The surface covered by this antibody centres on a loop of the target running from L94 to G99, flanked by the strand residues E93, E100 and I101. The heavy chain reaches outward from that loop to P43 and L44, to K63 and V64 on one helix, and to Y126, E127 and M130 on another. The light chain sits over D96, T97 and V98, with the acidic E93 and E100 close by and S131 at its edge. The patch is therefore mixed: greasy side chains, exposed loop backbone and a few charges.

The target is a bacterial ketosteroid isomerase, an enzyme that shifts a double bond within steroid substrates. The binder is an antibody Fv, a paired heavy-chain and light-chain variable domain, with each chain numbered sequentially from its first residue. Every structure and every gain, loss or tie described here was computed, not measured, and whether any of these designs really binds is unknown.

Target sequence: MARTAAELAFERHVAAIHSGNREAFLSNFAEDAIVEDPVGPSPLDPSGQGHHGRTAIAAFWDKVIGPGAVRFEIDRAYACGNEIANVGTIYNELPDTVGEIAAHGVFVYRVNLEGKLVSLKAYWDYETTMSGG

Starting design: VH: DVQLQESGPSLVKPSQTLSLTCSVTGDLDFFNHLSWIRKFPGNRLEYMGYVLYSGKTYYNPSLKSRISITRDTSKNQYYLDLNSVTTEDTATYYCANFFLNYWGQGTLVTVSA VL: DIVLTQSPATLSVTPGNSVSLSCRASQSVGRKLHWYQQKSHESPRLLIKFASKSLSGIPSRFSGSGSGTDFTLSINSVETEDFGMYFCQQNEEKPPTFGGGTKLEIK

Modelled complex:
């Protein structure tokens, strides 16, 4: 079976993150893409409106993703239309702290007709994750 | 760059409430959680508890009935209240971020009649 | 609570010599054992996280090893700025706990 555009976009996203490649990470997003990670209000996004556009997504990379050592452990994935929903855990070992974040949740990616990411919604519970859950 | 600074009385009488403030300058990183730790004479360290962004707390069971940790988001300040103190509560009190890599300077509190 | 036992309590060393500081946990903490330095009149400073991972800016003469219940902090060629207290800390189980400390002092 040929893989869908959403499956391929997710694979490029993971590869960019695992290799620490900021420019590859950003190039996978459409200009007007929105990243919500986690979805809703949180210390990472106090307004809960998401990170809109490549400039805001780059700032999120610089603060959260790039400095850390992020890895994905996906238990199940469901590709439907132009979307893929991933069930699993994203780990982030933070620089210069004793902390490792294990965000258990669902990570939904949506692509446009060119196969670029237009939406990333990461559903994980901030308070449970930070308390060791 | 984050700075943490403890303030409050240096002398408290037995049976009173010890009240300290931690003032935070800068962003505590994206977690905005704060811990209190104390160091007794003789260099023993004790983790006292934390408060999360939401106001949710954790308290060391050894202190559970006496301790309260709160925050004022508008002032970027965090508070420690320890009730019914005895001379055994004499210690240097530190605030630190949740992951214990940024610490305040510490403030010595002596409990004495 | 997980008890961390540090030994020796005091370690006297001539600068230039190497030392090892021990931390033993009352039950396994996996690799969630961290090392702090506290010099006179200063706050604790995190040196080593997760048993063996040095923080940025920490001199290479500091290294950590161990897992489970037995952990070691090694300082190769001690410098005068290294004297002070060293504490281990675990965060495998709440509450986080600290060892009793090792005082590193000039011989």
């Amino acid at each position: 079976m040929a893989r869908t555009a959403a499956e391929l976009a997710f694979e490029r996203h993971v590869a960019a993150i695992h290799s620490g490649n900021r420019e590859a990470f950003l190039s996978n997003f459409a200009e007007d893409a929105i990243v919500e990670d986690p979805v809703g209000p949180s210390p990472l996004d106090p307004s809960g409106q998401g990170h809109h556009g490549r400039t805001a997504i780059a700032a999120f990379w610089d603060k959260v993703i790039g400095p850390g050592a992020v890895r994905f452990e996906i238990d199940r994935a469901y590709a439907c239309g132009n979307e893929i929903a991933n069930v699993g855990t994203i780990y982030n070992e933070l620089p210069d702290t004793v902390g490792e974040i294990a965000a258990h949740g669902v990570f939904v990616y949506r692509v446009n007709l060119e196969g670029k990411l237009v939406s990333l919604k990461a559903y994980w519970d901030y308070e449970t994750t930070m308390s060791g859950g | 760059d984050v700075q943490l600074q403890e303030s409050g009385p240096s002398l408290v009488k037995p049976s009173q409430t010890l009240s300290l403030t931690c003032s935070v300058t800068g962003d505590l990183d994206f977690f905005n959680h704060l811990s209190w730790i104390r160091k007794f004479p003789g260099n023993r360290l004790e983790y006292m508890g934390y408060v999360l962004y939401s106001g949710k707390t954790y308290y060391n069971p050894s202190l559970k009935s006496r301790i309260s940790i709160t925050r004022d988001t508008s002032k970027n300040q965090y508070y420690l209240d320890l009730n019914s103190v005895t001379t055994e509560d004499t210690a240097t009190y530190y605030c630190a971020n949740f992951f214990l890599n940024y610490w305040g300077q510490g403030t010595l509190v002596t409990v004495s009649a | 609570d997980i008890v961390l036992t540090q030994s020796p309590a005091t370690l006297s060393v001539t600068p230039g010599n190497s030392v090892s500081l021990s931390c033993r946990a009352s039950q396994s903490v996996g690799r969630k054992l961290h090392w702090y330095q506290q010099k006179s009149h200063e706050s604790p400073r995190l040196l080593i996280k997760f048993a063996s991972k040095s923080l940025s800016g920490i001199p290479s003469r500091f290294s950590g090893s161990g897992s489970g219940t037995d952990f070691t902090l090694s300082i190769n060629s001690v410098e005068t700025e290294d004297f002070g207290m060293y504490f281990c800390q675990q965060n495998e189980e709440k509450p986080p706990t600290f060892g009793g400390g090792t005082k590193l002092e000039i011989k």

## Step 1: heavy-chain S54A and F99Y

The first working design was the starting antibody. Its heavy-chain S54 hydrogen-bonded to target E127 and rested against it, while heavy-chain F99 lay on the central loop, against L94, T97, V98 and G99. One substitution shortened S54 to alanine; the other gave the ring at 99 a hydroxyl.

Together, S54A and F99Y probably impaired binding, by a clear margin, and the working design stayed as it was. The model did not settle on a reliable placement, so the new contacts cannot be read. One likely factor is that alanine has no polar side-chain group with which to keep the hydrogen bond to E127, but the two changes were not separated.

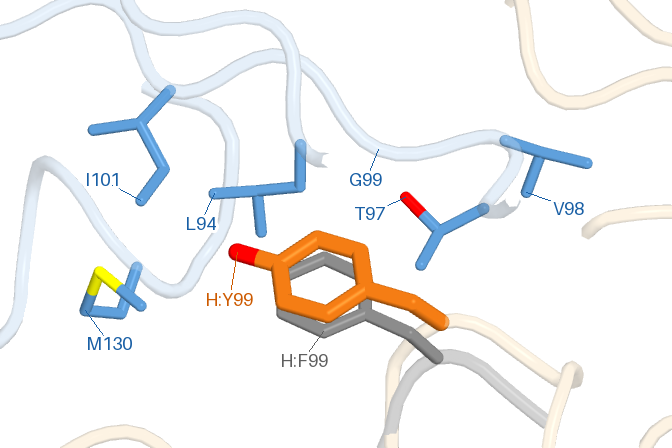
Close-up of heavy-chain F99Y near target L94, T97, V98, G99, I101 and M130, with the old side chain in gray, the new one in orange and the target's residues in blue. These views use one predicted model apiece and draw its polar contacts as dashes; the text goes by what most predictions agree on, which may be fewer bonds.

## Step 2: heavy-chain F30Y and light-chain L55V

Heavy-chain F30 packed against target L44, K63, V64 and L94, and its backbone hydrogen-bonded to Y126. Light-chain L55 rested on D96. The substitutions added a hydroxyl at heavy-chain 30 and trimmed light-chain 55 to valine.

Once F30Y and L55V were made, the interaction with the target was predicted to be clearly strengthened, and both were carried forward. Y30 kept L44, K63 and V64, and its side chain gained a hydrogen bond to the backbone of K63, though the contact with L94 and the backbone bond to Y126 were gone. V55 still rested on D96. The new polar contact may have helped, but the pair was tested together, so neither change can claim the gain.

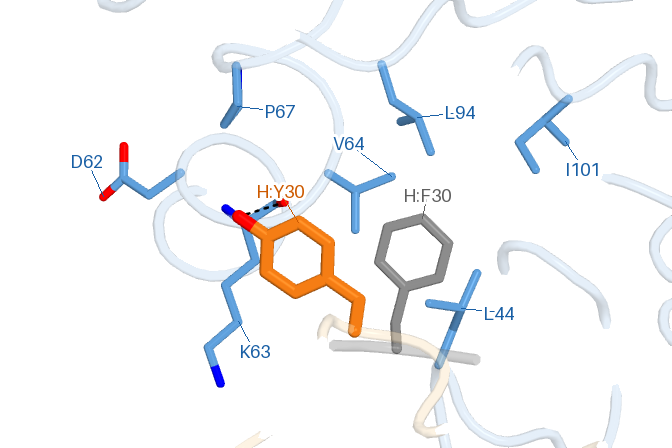
Close-up of heavy-chain F30Y with target L44, K63, V64, L94 and neighbouring residues.

## Step 3: light-chain K49I

Light-chain K49, a framework residue, formed a salt bridge with target E93 and a hydrogen bond to the backbone of L94. The substitution replaced this long, charged side chain with a compact, nonpolar one.

Carrying K49I, the binder was, in relation to the working design, clearly improved in predicted binding, and the change was kept. I49 gave up both polar contacts and packed on D96 and T97 instead. Heavy-chain F31 regained contact with L94, while Y30 lost its hydrogen bond to K63. A plausible reading is that nonpolar packing here was worth more than the lysine's charge.

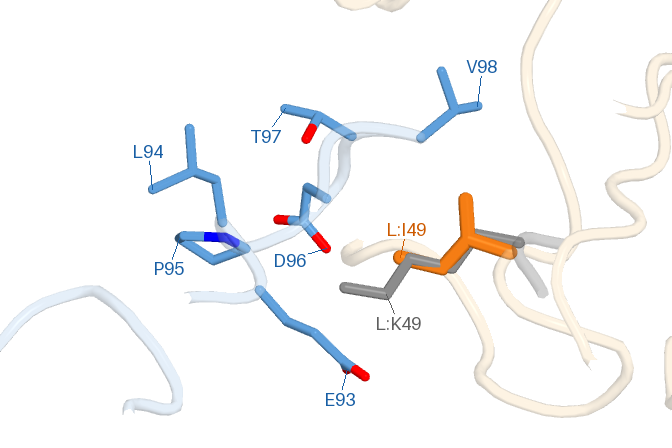
Close-up of light-chain K49I beside target E93, L94, D96, T97 and V98.

## Step 4: heavy-chain F31K and N101D, light-chain F50V

Heavy-chain F31 sat among target L94, I101, Y126 and M130. Heavy-chain N101 packed on T97, and light-chain F50 covered E93 and V98. This step put a positive charge at 31, a negative one at 101 and a much smaller side chain at light-chain 50.

The three substitutions probably impaired binding, and by a wide margin, so none was retained. No trustworthy pose emerged to show what the new residues touched. A charged lysine in place of F31's ring would suit such a largely nonpolar pocket poorly, but the blame cannot be divided among the three.

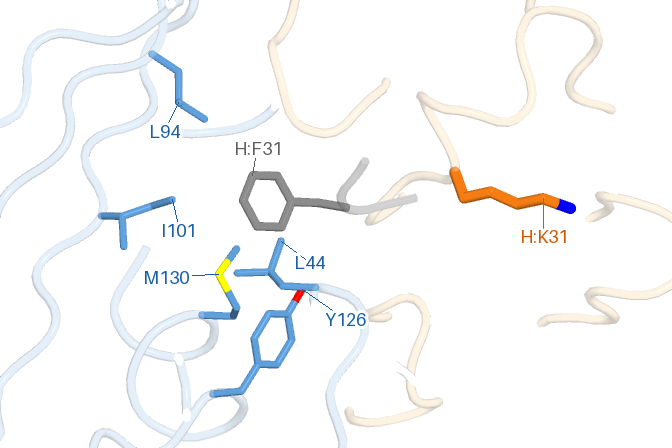
Close-up of heavy-chain F31K laid onto the earlier design's pose, with target L44, L94, I101, Y126 and M130.

## Step 5: heavy-chain Y30F

Heavy-chain Y30, carried since step 2, now packed on target L44 and K63. This substitution removed its hydroxyl and restored the original phenylalanine.

Once Y30F was made, the interaction was predicted to be preserved, about as in the working design, which kept its tyrosine. F30 packed on L44 and K63 and also touched V64. The hydroxyl's bond to K63 had already disappeared in step 3, which may be why losing it cost little. In this setting, the aromatic ring seemed to matter more than the polar group.

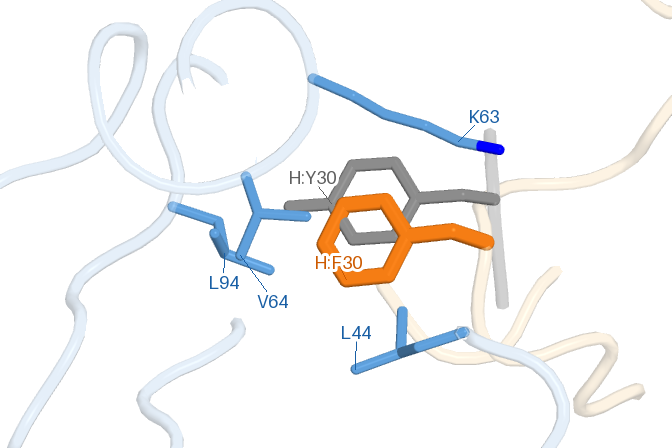
Close-up of heavy-chain Y30F with target L44, K63, V64 and L94.

## Step 6: heavy-chain F31L, L34W and F98L

Heavy-chain F31 still packed on target L94, I101, Y126 and M130, and heavy-chain F98 packed on M130. Heavy-chain L34 had no steady contact with the target. Two phenylalanines became leucines, and L34 became a bulky tryptophan.

Carrying F31L, L34W and F98L, the binder was, in relation to the working design, greatly improved in predicted binding, and all three entered the working design. The direct contacts shrank: L31 kept only L94, L98 grazed M130, and W34 still had no steady target contact. Elsewhere, heavy-chain D29 packed on K63 and formed a salt bridge with it, and Y30 reached P43. That new charge pairing may have contributed, but the contacts do not fully explain so large a gain, nor show which substitution mattered most.

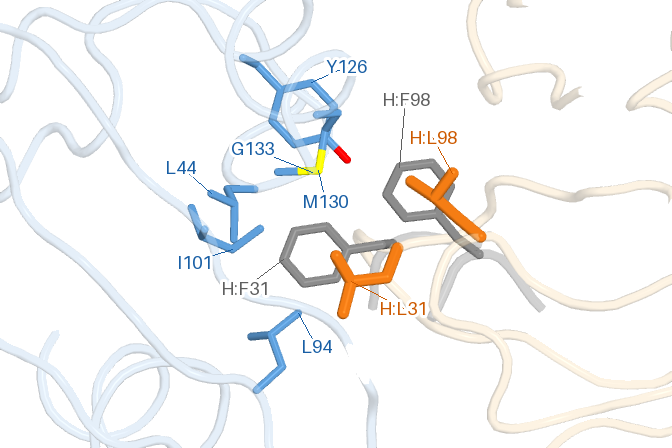
Close-up of heavy-chain F31L and F98L near target L94, I101, Y126 and M130.

## Step 7: heavy-chain Y30W, S54Y and F99G

Heavy-chain Y30 now packed on target P43, L44, K63 and V64, with its backbone hydrogen-bonded to Y126. S54 hydrogen-bonded to E127. F99 packed on L94, T97 and G99 and shared a backbone-to-backbone hydrogen bond with V98. The step enlarged 30 and 54 and stripped 99 of its side chain.

This combination probably impaired binding severely, and the working design was unchanged. The antibody took up a different pose. W30 held L44, K63 and V64, and Y54 packed on Y126, E127 and M130, but G99 made only marginal contact with the loop. Without a side chain, glycine could not replace the phenylalanine's packing, a likely part of the loss, though not an isolated one.

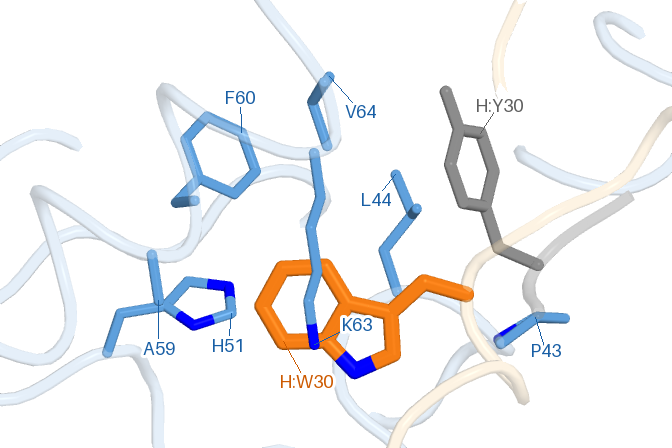
Close-up of heavy-chain Y30W with target P43, L44, K63, V64 and nearby residues.

## Step 8: light-chain N91H

Light-chain N91 used its side chain to hydrogen-bond to the backbone of target V98, and also packed on V98. Histidine is larger but can still hydrogen-bond.

Once N91H was made, the interaction was predicted to be clearly undermined, and asparagine stayed. H91 kept the hydrogen bond but lost the packing. Contacts further off went too: heavy-chain Y50 to the backbone of S131, heavy-chain L100 to V98, and the salt bridge between light-chain K32 and E100. The bulkier ring may have disturbed a close fit.

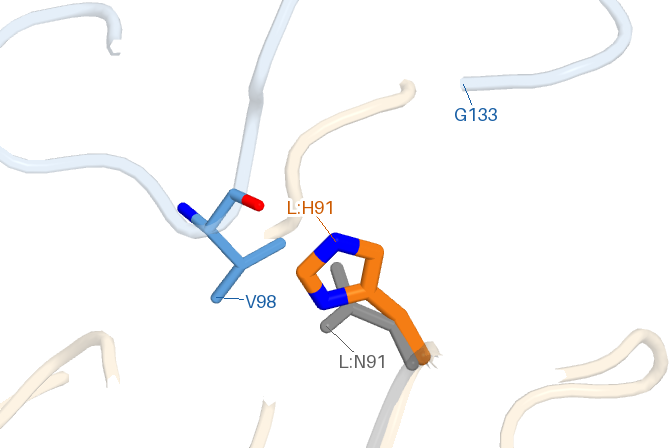
Close-up of light-chain N91H near target V98 and G133.

## Step 9: heavy-chain L100Q

Heavy-chain L100 packed on target V98. Glutamine is similar in length but polar.

Carrying L100Q, the binder was, in relation to the working design, severely impaired in predicted binding, and leucine was kept. Q100 made only a glancing contact with T97. Heavy-chain H33 lost its hydrogen bond to Y126 and its packing there, even as Y50 and F99 picked up new contacts. The polar side chain was probably a poor substitute for leucine against V98.

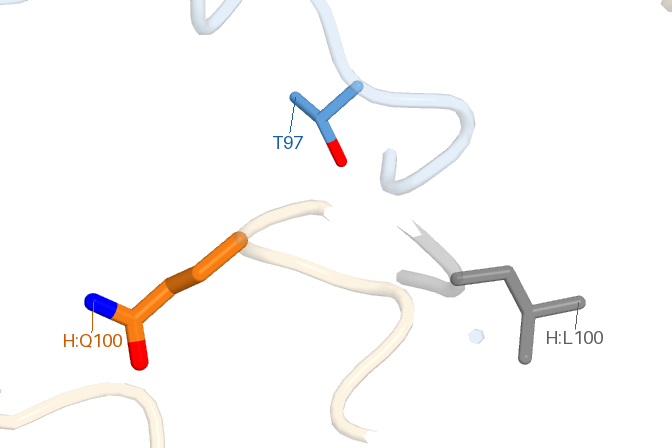
Close-up of heavy-chain L100Q near target T97, with the old binder laid onto the new pose.

## Step 10: heavy-chain L31I

Heavy-chain L31, brought in at step 6, packed on target L94. Isoleucine has the same number of carbons, but branches nearer the backbone.

L31I probably impaired binding by a wide margin and was not adopted. The pose shifted, I31 found no steady contact, H33 lost its hydrogen bond to Y126, and heavy-chain L52 came away from M130. As greasiness barely changed, side-chain shape is the likelier cause.

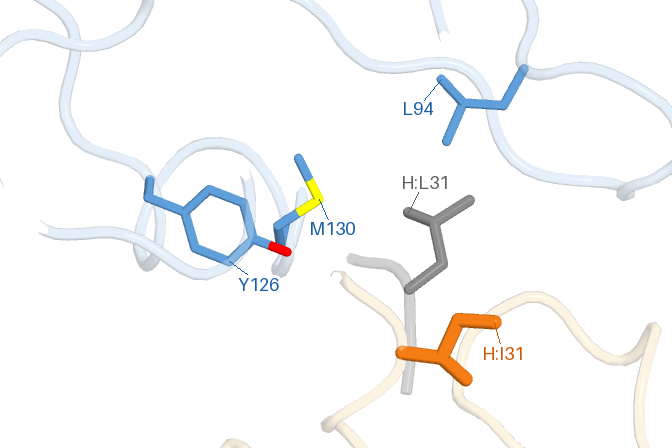
Close-up of heavy-chain L31I with target L94, Y126 and M130.

## Step 11: heavy-chain S54Y and F99Q

Heavy-chain S54 hydrogen-bonded to target E127, and F99 packed on L94, T97 and G99 while its backbone paired with that of V98. Here 54 became tyrosine again, this time alongside glutamine at 99.

Once S54Y and F99Q were made, the interaction was predicted to be severely undermined, and neither was carried forward. The pose changed. Y54 packed on Y126 and E127, while Q99 hydrogen-bonded to the backbone of K63 and touched P67 and L94. Polar glutamine probably could not replace the aromatic packing on the loop, but S54Y may share the blame.

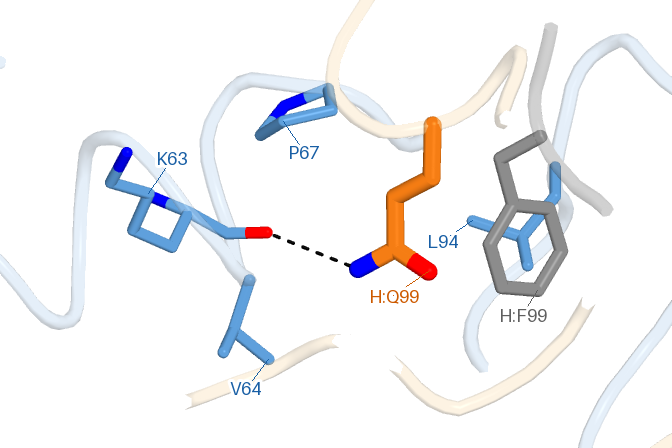
Close-up of heavy-chain F99Q near target K63, V64, P67 and L94, with the old binder laid onto the new pose.

## Step 12: heavy-chain Y30L and S54V, light-chain Q89F

Heavy-chain Y30 packed on target P43, L44, K63 and V64, with its backbone bonded to Y126. S54 hydrogen-bonded to E127, and light-chain Q89 only grazed V98. All three positions became nonpolar.

Carrying these substitutions, the binder was, in relation to the working design, severely impaired in predicted binding, and it was set aside. L30 kept L44 and the backbone bond to Y126 but lost P43, K63 and V64. V54 packed on E127 without the hydrogen bond, and F89 gained packing on V98. L31 and H33 lost their contacts with L94 and Y126. Leucine's smaller, non-aromatic side chain may have covered the surface around K63 less well, though the effects were not separated.

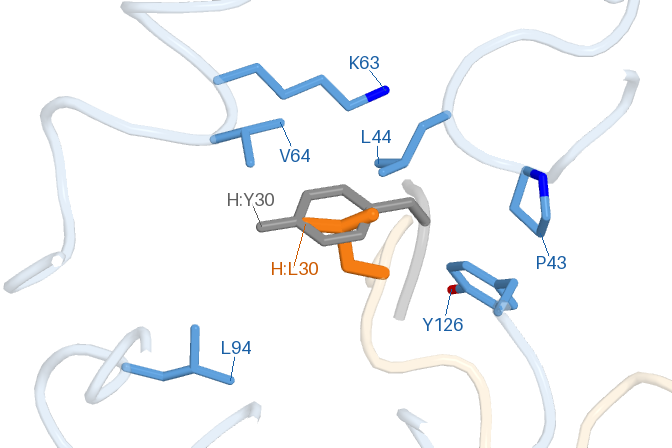
Close-up of heavy-chain Y30L with target P43, L44, K63, V64, L94 and Y126.

## Step 13: heavy-chain L100I

Heavy-chain L100 again started from its packing on target V98. This substitution kept the side chain nonpolar and changed only its branching.

L100I probably impaired binding severely, so leucine remained. I100 merely brushed T97. Heavy-chain D29 no longer packed on K63, and H33 lost Y126, despite new contacts from L52 and Y53. Since isoleucine is as greasy as leucine, shape again seems the likely issue.

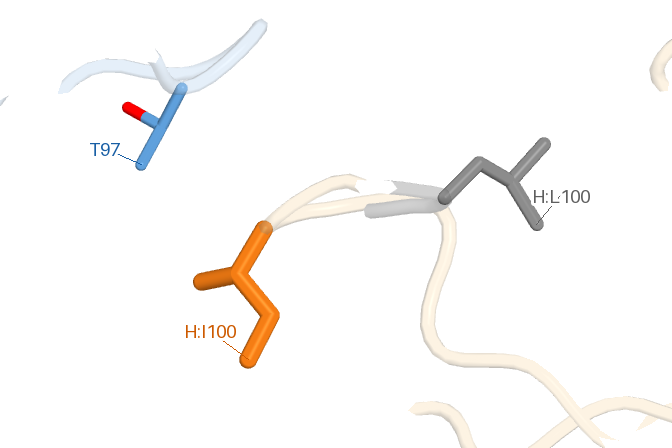
Close-up of heavy-chain L100I near target T97, with the old binder laid onto the new pose.

## Step 14: heavy-chain Y30K

Heavy-chain Y30 lay across target P43, L44, K63 and V64, its backbone bonded to Y126. Lysine exchanged the aromatic ring for a flexible, positively charged chain.

Once Y30K was made, the interaction was predicted to be severely undermined, and tyrosine stayed. K30 had no steady contact with the target, and L31, H33 and L52 lost contacts with L94, Y126 and M130. Placing a positive charge beside the positively charged K63 was probably unfavourable.

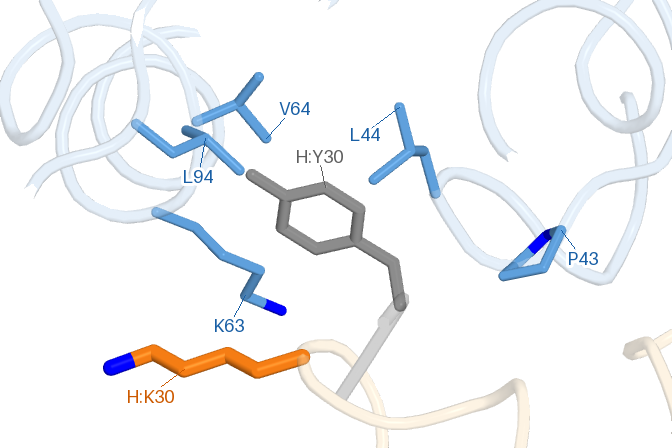
Close-up of heavy-chain Y30K with target P43, L44, K63, V64 and L94.

The best design overall was the one reached at step 6, predicted to bind far better than the start. It carries heavy-chain F30Y, F31L, L34W and F98L, with light-chain K49I and L55V.

Final design: VH: DVQLQESGPSLVKPSQTLSLTCSVTGDLDYLNHWSWIRKFPGNRLEYMGYVLYSGKTYYNPSLKSRISITRDTSKNQYYLDLNSVTTEDTATYYCANLFLNYWGQGTLVTVSA VL: DIVLTQSPATLSVTPGNSVSLSCRASQSVGRKLHWYQQKSHESPRLLIIFASKSVSGIPSRFSGSGSGTDFTLSINSVETEDFGMYFCQQNEEKPPTFGGGTKLEIK

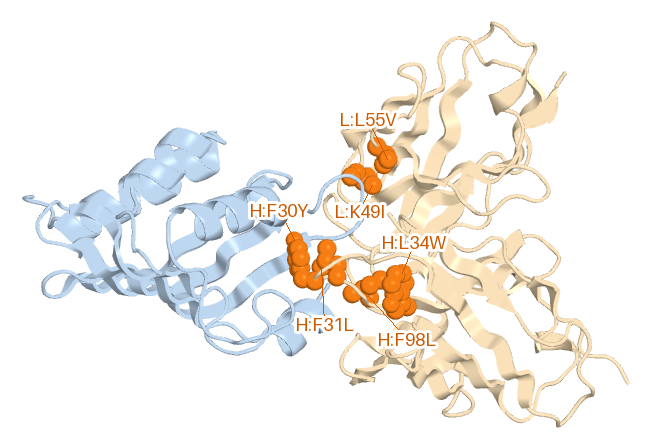
The whole final complex, with the target in pale blue, the binder in pale orange and the side chains that differ from the start as orange spheres.

## What this target wants from a binder

The predictions favor a heavy chain that grips both sides of the L94 to G99 loop. At 30 they favor an aromatic ring over P43, L44, K63 and V64: tyrosine and phenylalanine were equivalent when compared directly, while lysine was very poor. Leucine suits 31 and 100, where even isoleucine was costly. At 99, phenylalanine is the safest choice, and at 54, serine, with its hydrogen bond to E127. Their replacements always came in combinations, however, so those two lessons are less certain. D29 offers a useful charge partner for K63.

On the light chain, the predictions favor a nonpolar residue at 49 and asparagine at 91, against V98. K53 and K32 answer the acidic E93 and E100, and S56 hydrogen-bonds to D96, although none of these three was varied.

What to avoid is positive charge beside K63, polar side chains where leucine meets V98, and the assumption that similar greasy residues are interchangeable. More contacts did not reliably mean a better prediction, either: the largest gain came as several direct contacts shrank.